# A nanobody against bacterial methionine–tRNA ligase

Target, methionine–tRNA ligase: MSNDLPKQAETRSAAETLSPSVDSSEIVNAGTPAIQAAAQQADEQIDIELFGRVKLRVGQIESAEKIEKSKKLLKLQVNLGPTYGKRQILAGISQFYQPEELVGRKIVVVANLKPAKLMGEESQGMLLAASNQDLSVLNLVDPGQDLEVGSEVR

Starting nanobody, numbered sequentially along the chain: QVQLQESGGGSVQAGGSLTLSCAASGYTSSILAIGWFRQAPGKENEGVAAIDWDGGSTTYADSVKGRFTISRDNAKDTVYLRMNSLKPEDTAIYYCASATLENKGGPFYTYWGQGTQVTVSS

A model of the two together, with the target as the first chain:
Amino acid sequence: MSNDLPKQAETRSAAETLSPSVDSSEIVNAGTPAIQAAAQQADEQIDIELFGRVKLRVGQIESAEKIEKSKKLLKLQVNLGPTYGKRQILAGISQFYQPEELVGRKIVVVANLKPAKLMGEESQGMLLAASNQDLSVLNLVDPGQDLEVGSEVR
Amino acid sequence: QVQLQESGGGSVQAGGSLTLSCAASGYTSSILAIGWFRQAPGKENEGVAAIDWDGGSTTYADSVKGRFTISRDNAKDTVYLRMNSLKPEDTAIYYCASATLENKGGPFYTYWGQGTQVTVSS
């Protein structure tokens, strides 16, 4: 397995082959995260345009496996349909689901997140799951069985 | 819900060593992994090292393999980055960040520390 480090999902990285343009937005991210966390205790309303920028799709899990030496992460291969294709997604659900029970399930995926790396693996999206506060119960958000893979979720 | 505080930065001559600390507080049972990232002036933010919170598995950037070691003190919610054989190109602001179960569908680093400066001269 490659020993490459995960990249921050919100920041494009020039590490190796992803040399996108770099601007001062990287510095702004670096200067705000901890202070902004305290401000996030107050929920605020958003408008529909902000929500509309998040692209959600029905995906189908084609394979799932544990990541070596990770107790919480699974590596999923997910089909998002002809527009978005097949994606690798890492998900913190290993303590709630065995890989075998996931194959064939339809899930809801955030399709337009920047990729992230963790434990030498890339994640090209995020599935939606619901849980209680102490994380004793977690359920994948289920779009139903009768929707075509790649269908929009709104 | 997770707060991170870096410490241990400073100035050192090339070939020297520093150890950075990342102290986590708040809802630390939700942490999946802690990563160290760095940003030099005019450069992109890059991942340096990461450690799985529970299993101890580690990952390193090629540029730091063999020189840097990330570890966690199991009795404390603190992650360390031991940096040996430092080079001028290691000069940067270093940040720790956490990926948490709050983003259960992916390992995205959402909680960040304020950063600590490392300067390597000569």

All structures and effects described here were computed, not measured.

## Step 1: D54Q

Asp54, in the binder's CDR2, formed a salt bridge with target Lys72. With Gln in its place, predicted binding stayed about the same, and the starting design was kept. The glutamine only grazed target Lys71, Lys72 and Gln95, and binder Ile31 lost its backbone hydrogen bond to Lys72. The salt bridge seemed dispensable, perhaps because surface ion pairs compete with water.

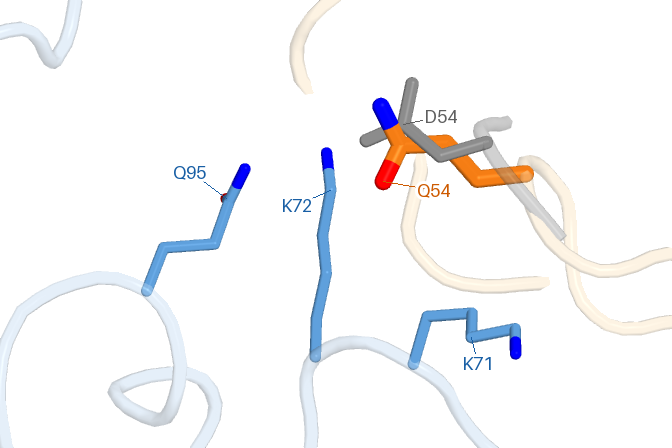
D54Q beside target Lys71, Lys72 and Gln95, with the old side chain gray, the new one orange and the target blue. Here and below, any dashes link polar atoms that lie close in one sampled model; only those that persist from model to model count as bonds in the text.

## Step 2: F108K

Phe108 in CDR3 lay against target Leu113, Ala116 and Met126. For the F108K variant, predicted binding deteriorated, and the change was dropped. The variant could not be placed reliably, so I can only infer that a slender, flexible lysine covered this hydrophobic patch less well than the ring.

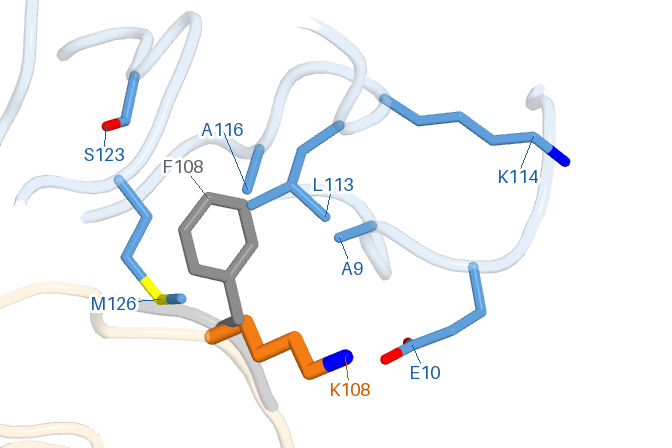
F108K overlaid on the earlier pose, near target Leu113, Ala116 and Met126.

## Step 3: G55M

Gly55 in CDR2 made only glancing contact with target Lys69 and Lys71. In the G55M variant, modelled recognition improved, making it the best design so far. The pose shifted, and the methionine settled against target Lys69, Ser70 and Lys71. Lysines have long hydrocarbon stems, which probably gave the new side chain a surface to rest on.

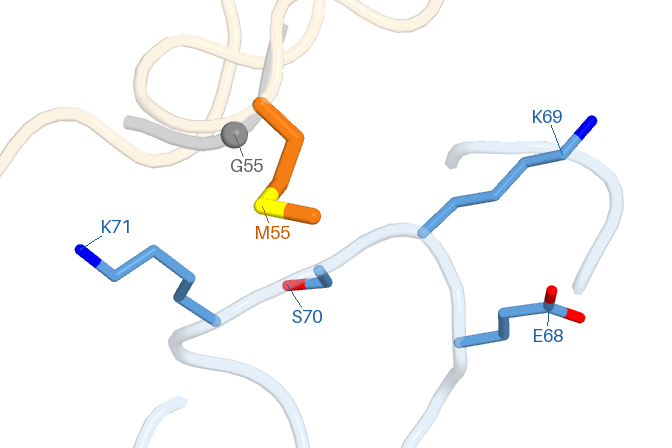
G55M beside target Lys69, Ser70 and Lys71.

## Step 4: E102F

Glu102 in CDR3 had no lasting contact with the target. Predicted affinity for E102F was far lower than for the best design so far, and Glu stayed. No dependable pose emerged, so contacts cannot explain the loss. The ring may have crowded the interface or altered the loop's shape.

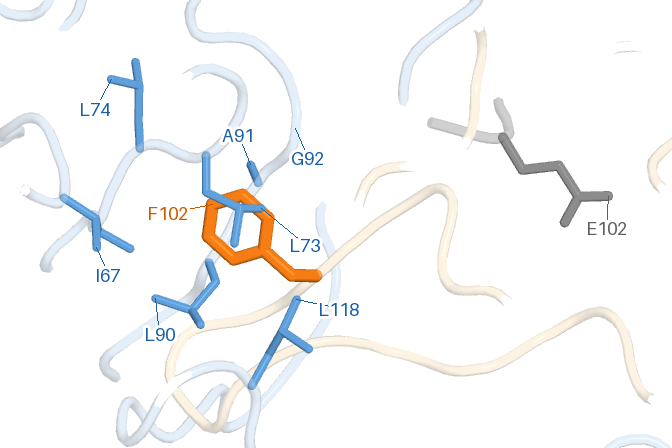
E102F overlaid on the earlier pose, near target Leu73, Leu90 and Leu118.

## Step 5: T110I

Thr110 in CDR3 also made no consistent target contact. Introducing Ile made essentially no difference to predicted binding, and it was not retained. It stayed clear of the target too. The pose moved and added contacts elsewhere, including binder Leu32 with target Leu118, without evident benefit.

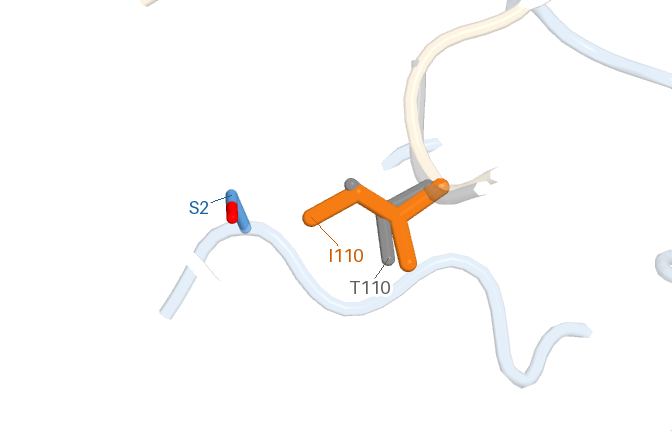
T110I with target Ser2, the old binder overlaid on the new pose.

## Step 6: L32I

Leu32 in CDR1 rested on target Lys72 and Leu73. The L32I change was predicted to stabilize binding, and it joined Met55 in the best design so far. Isoleucine kept both partners, while a shift in pose brought binder Ala99 against target Leu118 and binder Lys104 against target Ser131. Branching nearer the backbone may have helped the neighbouring CDR3 seat itself.

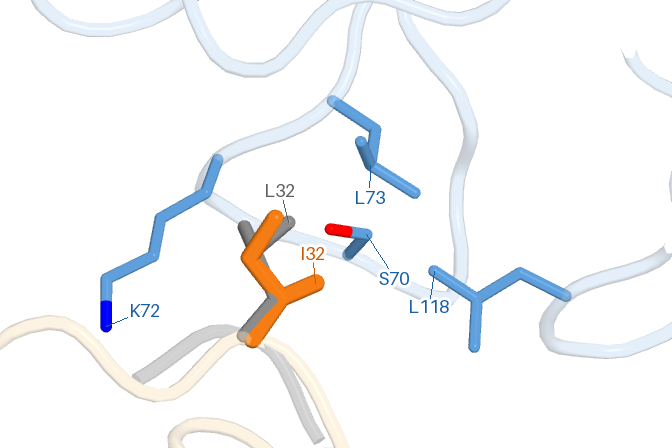
L32I among target Ser70, Lys72, Leu73 and Leu118.

## Step 7: K104R

Lys104 in CDR3 lay along target Ala129, Ala130, Ser131 and Leu138, with a backbone hydrogen bond to target Gly92. With Arg there, computed binding stayed about the same, so Lys remained. Arginine preserved the backbone bond, hydrogen-bonded to Ser131 and touched target Leu135 and Leu138. Either long, polar-tipped side chain apparently suited the site.

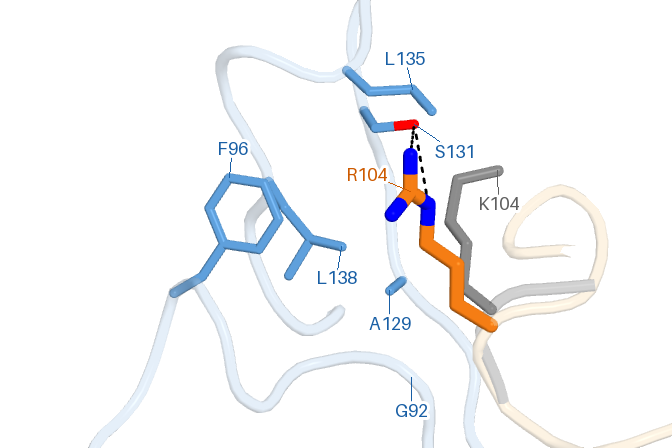
K104R near target Gly92, Ser131, Leu135 and Leu138, the old binder overlaid on the new pose.

## Step 8: F108R

Binder Phe108 still covered target Leu113, Ala116 and Met126. For the F108R variant, predicted binding improved greatly, and this became the best design so far. Arginine kept Leu113 and Ala116 and added a hydrogen bond to the backbone of target Lys114. In the adjusted pose, binder Lys104 hydrogen-bonded to target Ser131, while binder Tyr27 and Pro107 lost contacts.

Charge alone was an unlikely explanation, since lysine had fared poorly here, albeit in the starting design. Arginine's flat guanidinium group can pack somewhat like a ring while donating hydrogen bonds, and that combination probably mattered.

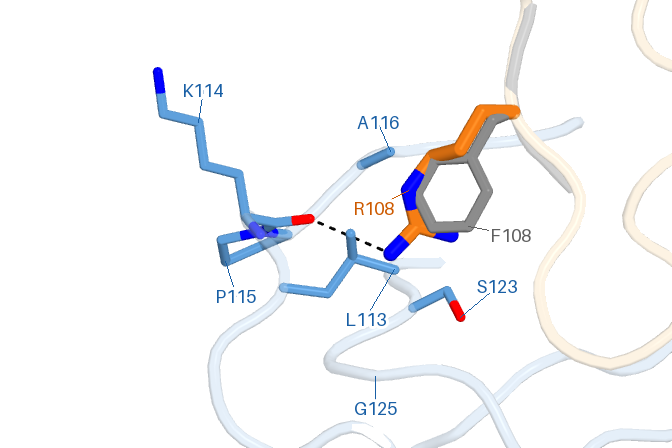
F108R near target Leu113, Lys114 and Ala116, the old binder overlaid on the new pose.

## Step 9: L101R

Leu101 in CDR3 touched target Lys72, Gly92 and Leu135. In the L101R variant, modelled recognition was far poorer than in the best design so far, and Leu was kept. No trustworthy pose was obtained, but a larger, positively charged side chain beside Lys72 could have caused both crowding and repulsion.

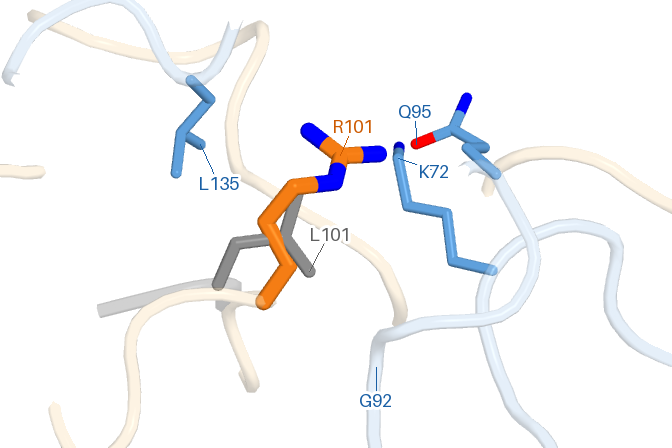
L101R overlaid on the earlier pose, near target Lys72, Gly92 and Leu135.

## Step 10: G105F

Gly105 in CDR3 shared a backbone hydrogen bond with target Leu127. Predicted affinity for G105F was much lower, and the change was discarded. The binder repositioned, leaving the ring against target Ala39. The Leu127 bond disappeared, as did the one between binder Lys104 and target Gly92. Such close backbone pairing probably left no room for a bulky side chain.

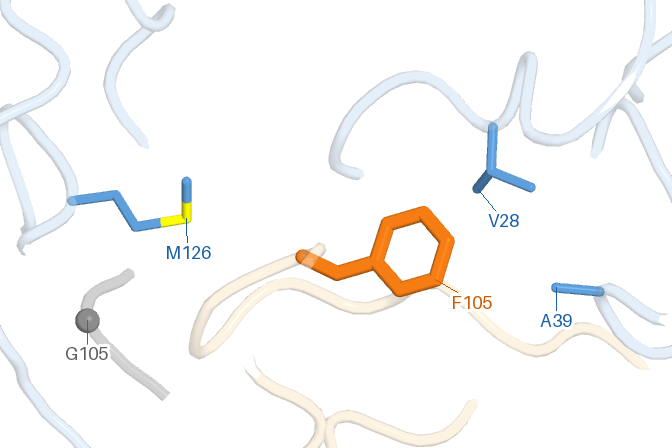
G105F with target Val28, Ala39 and Met126, the old binder overlaid on the new pose.

## Step 11: L101E

This step changed binder Leu101, the neighbour of target Lys72, Gly92 and Leu135, to Glu. Predicted binding was about the same, and Leu stayed. Glutamate formed a salt bridge with Lys72 but gave up the other two partners, and binder Lys104 lost its hydrogen bond to target Ser131. The ion pair seemed roughly to offset these losses.

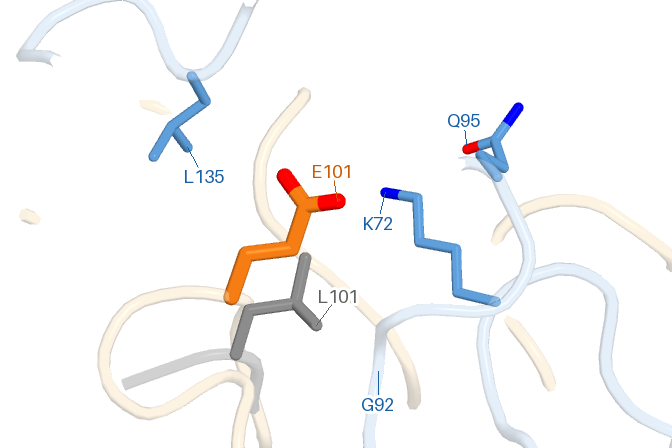
L101E among target Lys72, Gly92, Gln95 and Leu135.

## Step 12: P107S

Pro107 in CDR3 lightly brushed target Leu73, Leu90, Ala91, Gly92 and Leu118. The P107S change was predicted to destabilize binding and was not carried forward. Serine hydrogen-bonded to the backbones of Leu90 and Gly92, but binder Lys104 lost its bond to target Ser131. Proline's rigidity and nonpolar ring may have been worth more than the added bonds.

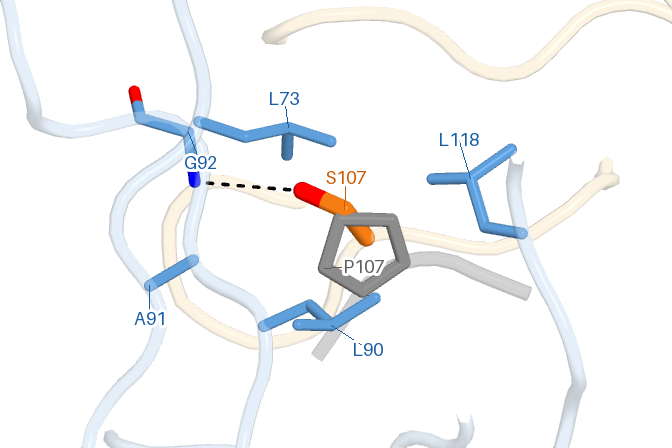
P107S among target Leu73, Leu90, Gly92 and Leu118.

## Step 13: Y27H

Tyr27 in CDR1 skimmed target Asp134 and Leu135. With His substituted, computed binding stayed about the same, and Tyr was retained. The histidine made no persistent contact, suggesting that this edge of the interface contributed little by then.

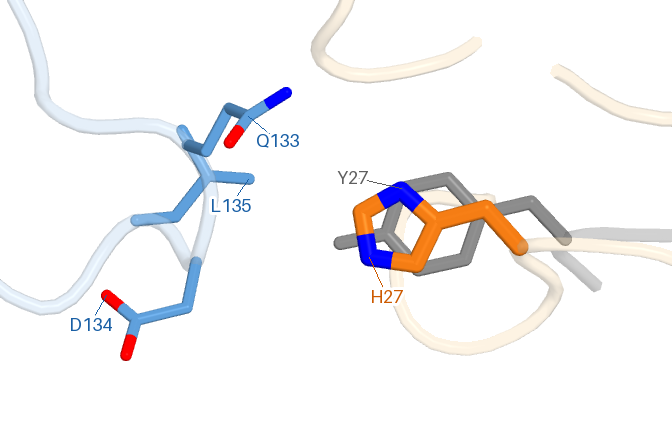
Y27H near target Gln133, Asp134 and Leu135.

## Step 14: R108G

Binder Arg108 lay on target Leu113 and Ala116 and hydrogen-bonded to the target Lys114 backbone. For the R108G variant, predicted binding deteriorated sharply, so Arg stayed. Glycine scarcely reached Ala116, and the binder lost its hydrogen bonds from Lys104 to target Ser131 and from Gly105 to target Leu127. The arginine had probably helped anchor the whole loop.

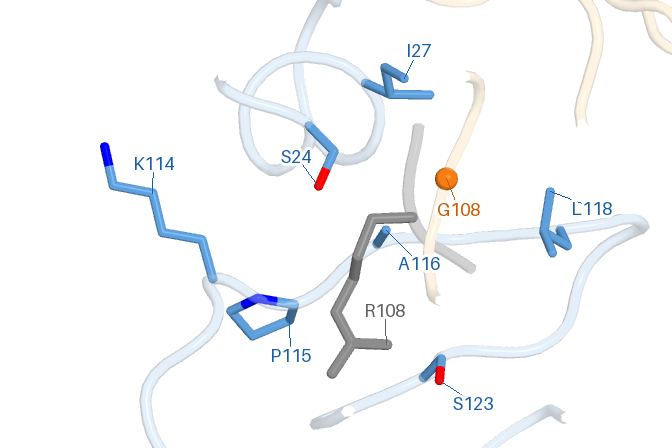
R108G near target Lys114, Pro115 and Ala116.

## Step 15: L101F

Here Phe replaced binder Leu101, which sat against target Lys72, Gly92 and Leu135. Modelled recognition was poorer than in the best design so far, and the change was dropped. The ring kept Lys72 and Gly92 but missed Leu135, and binder Ala99 and Tyr109 both came off target Leu118. Its bulk probably pushed the loop out of position.

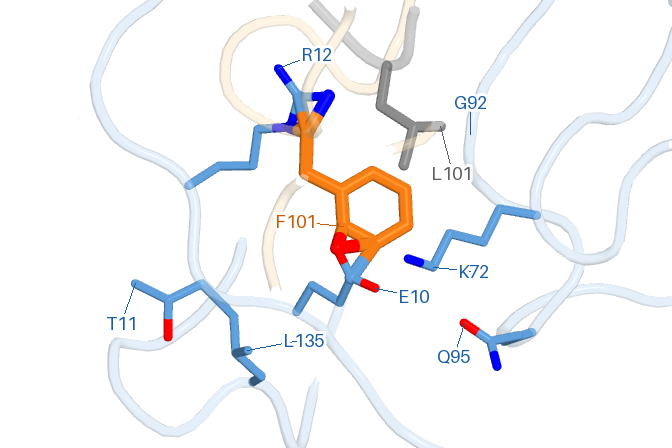
L101F among target Lys72, Gly92 and Leu135.

## The final design

The best design overall carried G55M, L32I and F108R. It had a confidently modelled interface and was predicted to bind far better than the starting nanobody.

Final sequence: QVQLQESGGGSVQAGGSLTLSCAASGYTSSIIAIGWFRQAPGKENEGVAAIDWDMGSTTYADSVKGRFTISRDNAKDTVYLRMNSLKPEDTAIYYCASATLENKGGPRYTYWGQGTQVTVSS

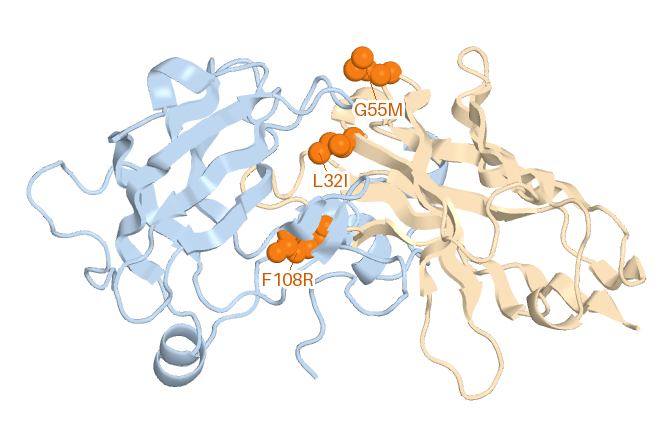
The final complex, with the target pale blue, the binder pale orange and the changed side chains as orange spheres.

## What this target wants from a binder

The predictions favored a CDR3 that combined packing with hydrogen bonds to the target's backbone. Binder position 108 did best with Arg, covering target Leu113 and Ala116 while bonding to Lys114. Binder Lys104, for which Arg also served, and Gly105 paired with the backbones of target Gly92 and Leu127. Binder position 107 preferred Pro to Ser, and 101 accepted Leu or Glu beside target Lys72.

Along the target's lysine-rich loop, from Lys69 to Leu73, the models favored nonpolar packing by binder Ile32 and Met55. Binder positions 27, 54 and 110 tolerated the one substitution tried at each.

The predictions argued against Phe at binder positions 101, 102 and 105, Arg at 101, and Lys or Gly at 108. New contacts tended not to pay when they came at the expense of CDR3's existing hold on the target.